Scientist: What is the target?

Colleague: The small subunit of 3-isopropylmalate dehydratase from Methanomicrobiales. The site is mostly helical, mixing hydrophobic side chains with several arginines.

Scientist: The target sequence is MENKGTAVCIGEDVDTDMIIAGRYLRTKDRKVWADHAFEDYDPDIAGRLKGSVIIAGKNIGCGSSREQAAIALKEAGVLAVVSPSFARIFFRNLVNTGILVFETDEIKCKDGDEVIFSADEDRVEVAGIRYDAKPISESMKEIIRAGGLIEYMRKRR

The starting minibinder is MSEAKQDYESLKALRQEFREALAATKKKNGPGREDEIDFLEFNIQVVSRKMRETKEEIEEEEAQ

Predicted structure:
């Protein structure tokens, strides 16, 4: 099954503080986290996240291991994150929040590019160029398909 | 049963499912094994934390 989204392009080594600053974690209000996503990196990004695919340089999600970074992206409407490499805890947090993850070669990206992606085929296409992603386990795909770890749990009642 | 109590029991069952999958994965060989072990161990810890949070919610509801 193919999905479509709009590219939001970010650089290398974007850490979890840049994704959601620690000052917002005092509240448990997910809408606040979503509204301020990437505020310390580029404050204009939050308004472009609904229906987006984040295309990042290497080492996305480095720094502190805060679950709230992945939650902020999910609440903002991010469909997938694409990167040559992920900090491993951030990767697992994305899976557990129901966000698709694609480890690909580095992608040349322009904001607004149409992104076509398929978890079942482990593939991302940006501006007509196809990139194969490292496969993830079926257990991870099942959790993402359910909408995250909690939704996965509840659907199994 | 309250929604919180249902969540607690479902989390408990999910944690057991992950424990069984972890044991099965440790018996395998091949690529991806260590990544799957790491993912399952991570999620056992995540589910355990969520169980504690849900238990606190249940206790607060019963104290009202």

Colleague: None of these binders has been made or tested, so structures and binding effects are all predictions. Residues numbered 67 and above are the target's; lower numbers are the binder's. Each variant builds on the best design so far, the reference.

Scientist: Gln6 hydrogen-bonds to Arg157, while Glu17 bonds to Tyr152 and pairs with Arg156. Does Q6K with E17L raise, lower or preserve predicted binding?

Colleague: It preserves it, and the reference stays. Lys6 grazes Arg157 and Leu17 rests against Arg156, so those polar bonds seem dispensable.

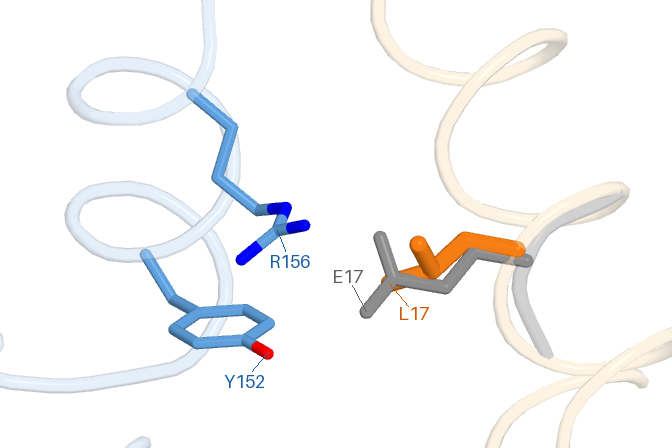
E17L beside Tyr152 and Arg156, with the old side chain gray, the new one orange and target residues blue. These views use one predicted model apiece and draw its polar contacts as dashes; the text goes by what most predictions agree on, which may be fewer bonds.

Scientist: Asp7 pairs with Arg154 and Arg157. Phe39 lies against Arg92, Val95, Met140 and Ile143, and Phe42 against Ile89 and Arg92. Does the D7G, F39M, F42L variant lose predicted affinity?

Colleague: Yes, heavily, and no reliable pose emerges. Removing two rings and a charge probably strips too much from the interface.

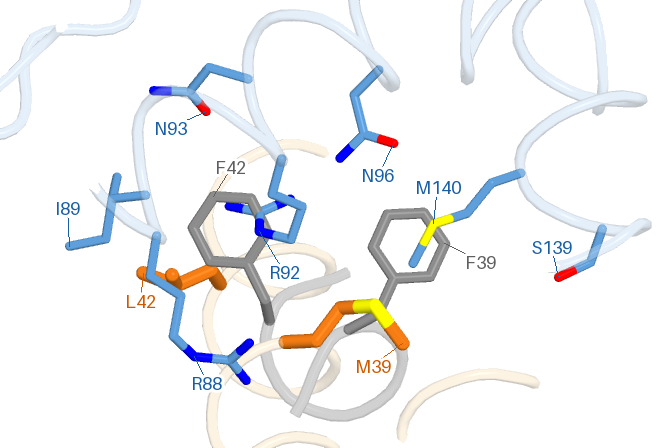
F39M and F42L near Ile89, Arg92 and Met140.

Scientist: Ser10 touches Met153 and hydrogen-bonds to Arg157. Is modelled binding lower or higher after S10Y, with D7E and E17N at the arginine-pairing acids?

Colleague: Lower. Tyr10 contacts Met153 and Arg157, but Glu7 pairs only with Arg154 and Asn17 hardly reaches Arg156. Poorer charge pairing may be responsible.

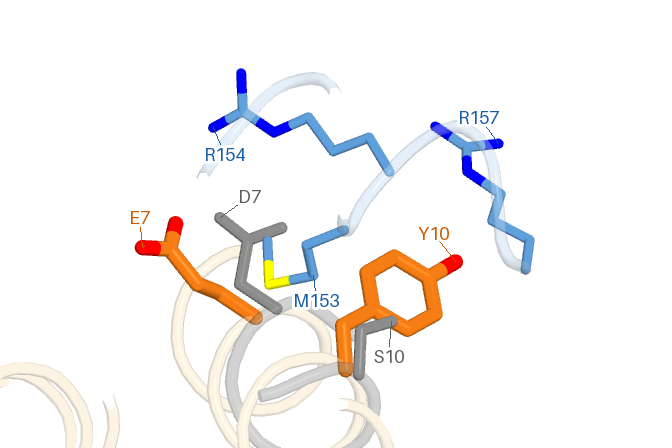
D7E and S10Y beside Met153, Arg154 and Arg157.

Scientist: Leu11 touches Met153, Glu36 hydrogen-bonds to Ser137 and Ser139, and Arg49 pairs with Glu67. What is the expected impact of L11F, E36V and R49M?

Colleague: Negative, most likely. Phe11 also reaches Ile150, but Val36 and Met49 cannot make the old polar bonds, which may outweigh the extra packing.

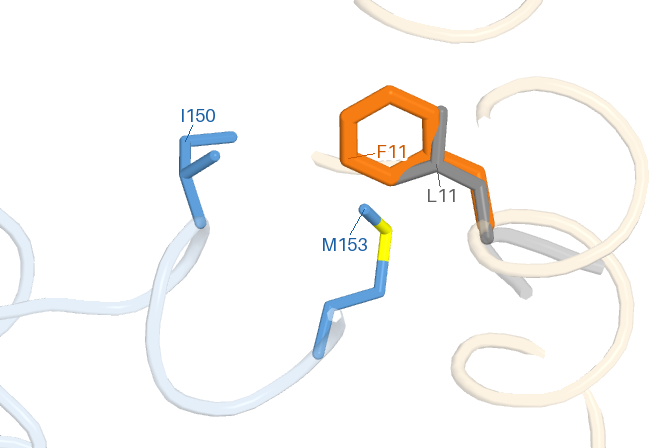
L11F beside Ile150 and Met153.

Scientist: Val46 just brushes Leu149. What does V46D do to predicted binding, alongside D7E at the arginine pair and E36S at the serines?

Colleague: It drops sharply, leaving the pose uncertain. A charge beside hydrophobic Leu149 is plausibly costly, though the other mutations may contribute.

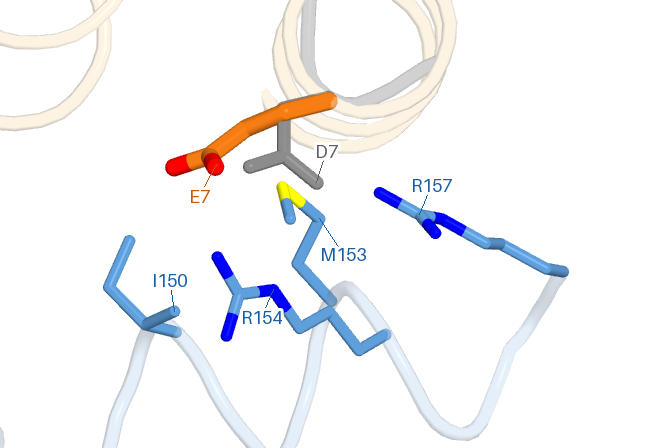
D7E near Met153, Arg154 and Arg157, with the variant overlaid on the earlier pose.

Scientist: Asn43 hydrogen-bonds to Asn96. Do we lose predicted affinity with N43F, S10A beside Arg157, and F39Y in the hydrophobic patch?

Colleague: Yes, a great deal. Ala10 keeps its neighbors without the hydrogen bond. Phe43 covers Asn96, Met140 and Ile143, while Tyr39 loses Val95 and Ile143. The rings may compete for space.

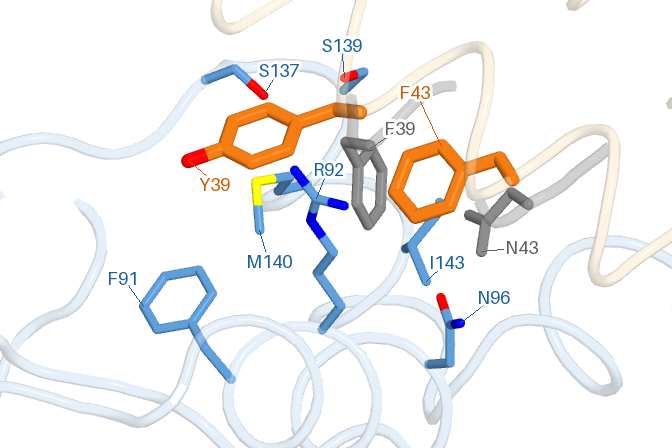
F39Y and N43F near Arg92, Asn96, Met140 and Ile143.

Scientist: Leu11 sits on Met153, and Ala13 has no lasting contact. Is computed binding lower or higher after L11F and A13K?

Colleague: Higher, making this the reference. Phe11 spans Ile150 and Met153, Lys13 brushes Arg156, and Glu3 pairs with Arg154, although Glu17 releases Tyr152. Broader hydrophobic coverage may help, suggesting that L11F's earlier companions caused that loss.

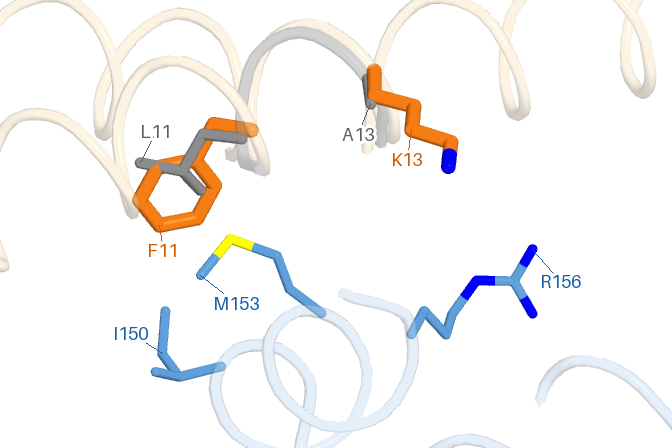
L11F and A13K with Ile150, Met153 and Arg156.

Scientist: Gln6 bonds to Arg157, Leu14 lies on Tyr152 and Met153, and Phe39 occupies its patch. How would you describe the predicted impact of Q6R, L14I and F39Y?

Colleague: Probably negative. Ile14 adds Arg156 and Tyr39 bonds to Asn96, but Gln6's and Ser10's bonds to Arg157 disappear, as does Glu3's salt bridge. Arg6 may be repelled by the target's arginines.

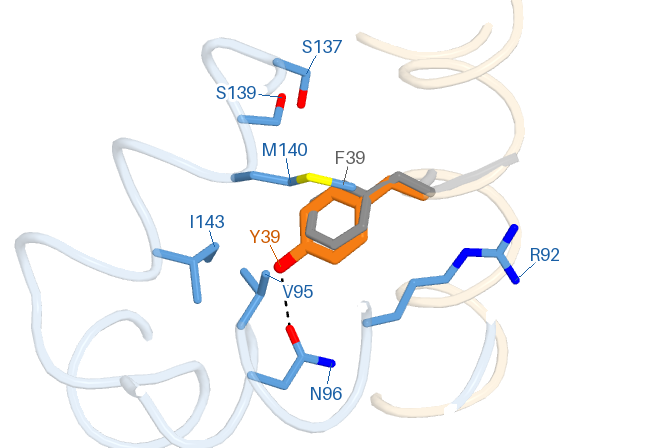
F39Y among Arg92, Val95, Asn96, Met140 and Ile143.

Scientist: Ser10 bonds to Arg157, Phe39 covers Val95 and its neighbors, and Asn43 bonds to Asn96. Do S10R, F39T and N43V raise, lower or preserve modelled binding?

Colleague: They lower it greatly, with no dependable pose. Threonine probably underfills the patch, valine cannot bond to Asn96, and arginine faces a like charge.

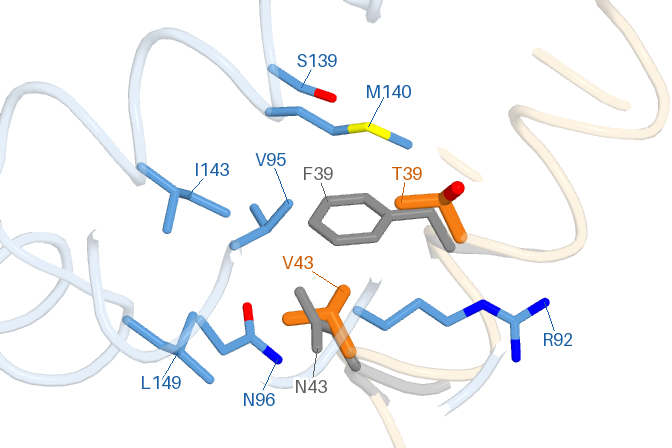
F39T and N43V near Val95, Asn96 and Met140, with the variant overlaid on the earlier pose.

Scientist: Gln6 bonds to Arg157, Asp35 pairs with Lys134, and Lys50 with Glu67. Does the Q6L, D35E, K50Y variant lose predicted affinity?

Colleague: No, it gains, and becomes the reference. Leu6 grazes Arg157, Glu35 switches to Arg88, and Tyr50 bonds to Glu67 while leaning on Ile150. Tyrosine may suit that mixed surface, but no mutation is isolated.

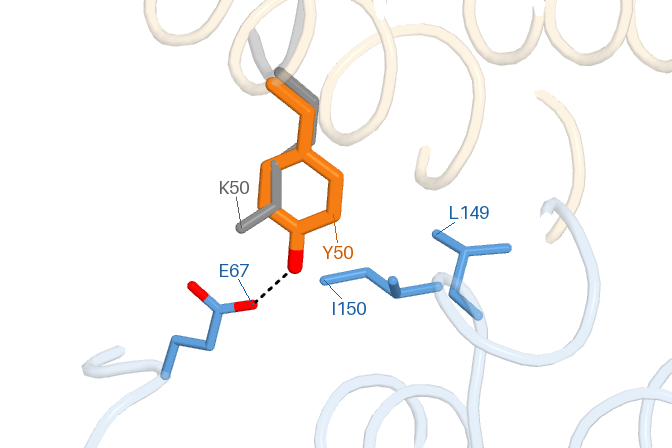
K50Y beside Glu67, Leu149 and Ile150.

Scientist: Leu14 rests on Tyr152 and Met153, Asn43 bonds to Asn96, and Tyr50 to Glu67. Is predicted binding lower or higher after L14R, N43R and Y50F?

Colleague: Far lower, without a trustworthy pose. The added positive charges likely fit this arginine-rich site badly, and Phe50 lacks the bonding hydroxyl.

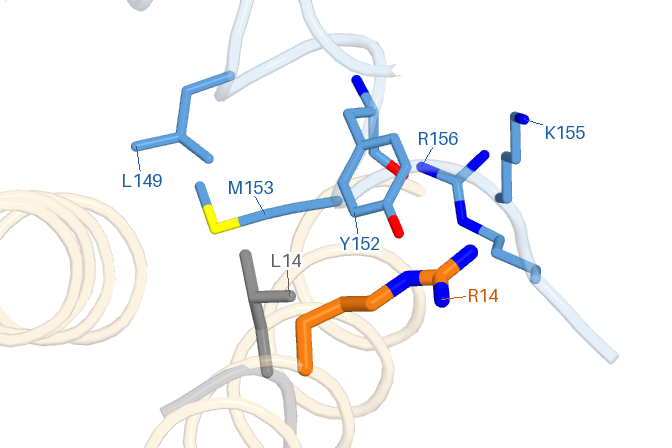
L14R near Leu149, Tyr152, Met153 and Arg156.

Scientist: Glu35 pairs with Arg88, Glu36 bonds to both serines, and Val46 touches Leu149. What impact is expected from E35R, E36N and V46I?

Colleague: Most likely negative. Arg35 finds Glu103, Phe91 and Met140, but Asn36 and Ile46 make only glancing contacts, and Ser10 and Tyr50 lose their hydrogen bonds. Those losses presumably dominate.

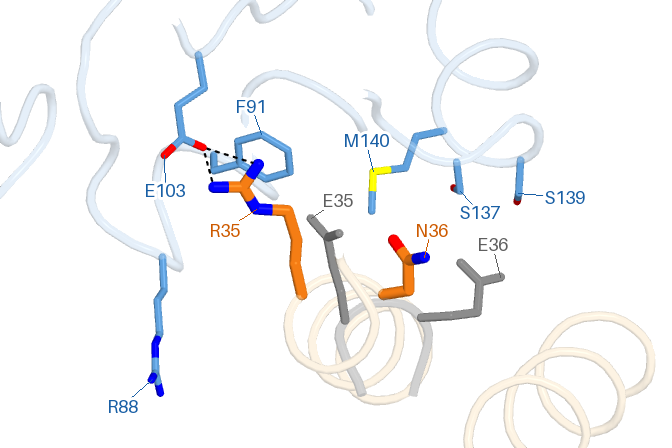
E35R and E36N near Arg88, Glu103, Ser137 and Ser139.

Scientist: Asp38 now scarcely meets Arg92, and Lys55 has no steady partner. Do D38E and K55L raise, lower or preserve computed binding?

Colleague: They preserve it, so neither is kept. The longer Glu38 pairs with Arg92 while Leu55 stays clear. An exposed salt bridge may add little.

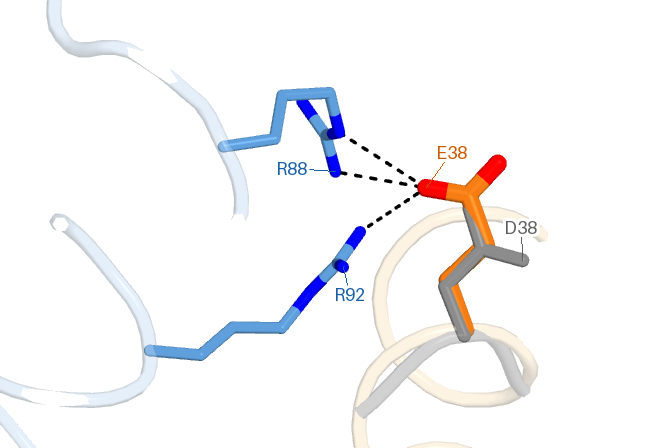
D38E beside Arg88 and Arg92.

Scientist: Ser10 touches Met153 and bonds to Arg157, Asp38 skims Arg92, and Val46 sits on Leu149. Do S10G, D38E and V46T cost predicted affinity?

Colleague: No, it rises, and all three carry forward. Gly10 makes little contact, Glu38 pairs with Arg92, and Val47 joins Thr46 on Leu149, while Glu36 releases Ser137. Glycine might let the helices settle differently, but the contacts don't establish that.

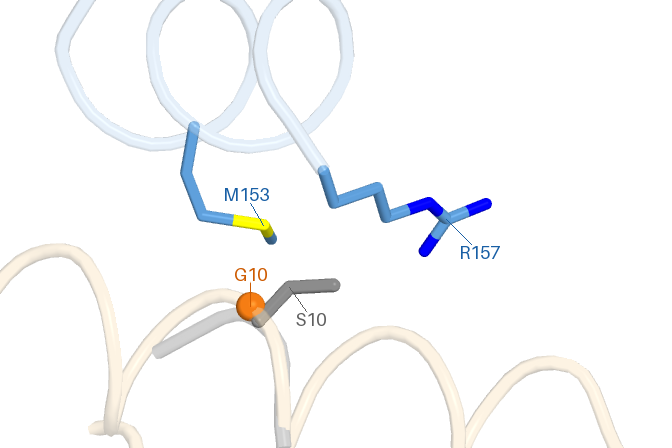
S10G beside Met153 and Arg157.

Scientist: Thr46 touches Leu149, and Tyr50 touches Ile150 and bonds to Glu67. Is modelled binding lower or higher after T46V and Y50K?

Colleague: Essentially the same, so the reference stands. Val46 keeps Leu149, Lys50 pairs with Glu67, and Lys13 and Glu36 gain hydrogen bonds, while Phe11 and Val47 lose some packing. Neither Thr46 nor Tyr50 looks essential.

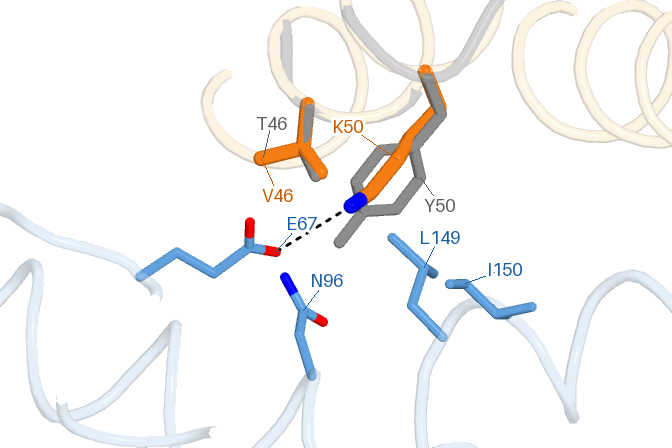
Y50K and T46V near Glu67, Leu149 and Ile150.

Scientist: Asp7 pairs with Arg154 and Arg157, Glu17 with Arg156, and Glu35 now only brushes Arg88, Phe91 and Met140. What is the predicted impact of D7T, E17L and E35D?

Colleague: Negative, most likely. Thr7 loses both salt bridges, Leu17 rests on Arg156, and Asp35 grazes Lys134. Since E17L was tolerated earlier, losing Asp7 is the likelier cause.

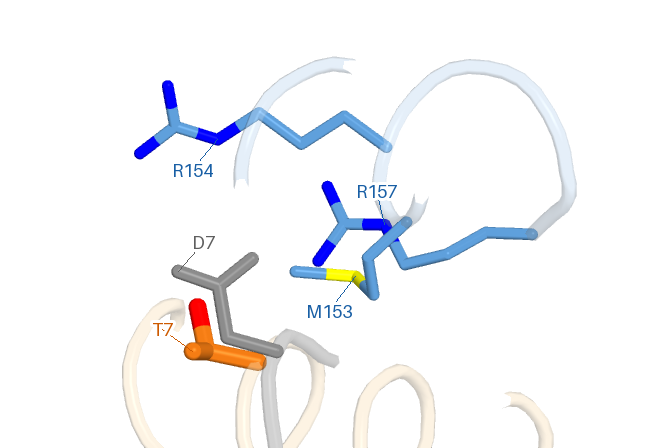
D7T beside Met153, Arg154 and Arg157.

Scientist: Which design is best overall?

Colleague: The one carrying Q6L, S10G, L11F, A13K, D35E, D38E, V46T and K50Y. It is predicted to bind far better than the start, with a confidently modelled interface.

Its sequence is MSEAKLDYEGFKKLRQEFREALAATKKKNGPGREEEIEFLEFNIQTVSRYMRETKEEIEEEEAQ

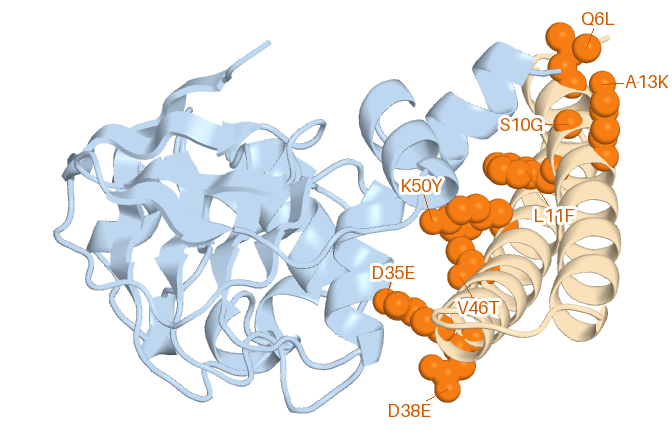
The final complex, with the target pale blue, the binder pale orange and changed side chains as orange spheres.

Scientist: What does this target want from a binder?

Colleague: The predictions favor a hydrophobic center edged with polar partners, though grouped mutations make individual roles inferences. On the first helix, Phe11, Leu14 and Phe18 cover Leu149, Ile150, Tyr152 and Met153, while Asp7 pairs with Arg154 and Arg157. On the second, Phe39 fills the patch around Val95, Met140 and Ile143, and Phe42 covers Ile89 and Arg92. Glu36 bonds to Ser139, Asn43 to Asn96, and Arg49 pairs with Glu67.

Small residues suit position 10, valine or threonine suits 46, and tyrosine or lysine suits 50. Every variant replacing Asp7, Leu14, Glu36, Phe39 or Asn43 fares worse in the predictions. They also argue against a charge beside Leu149, a second ring at 43, and new arginines facing the target's own.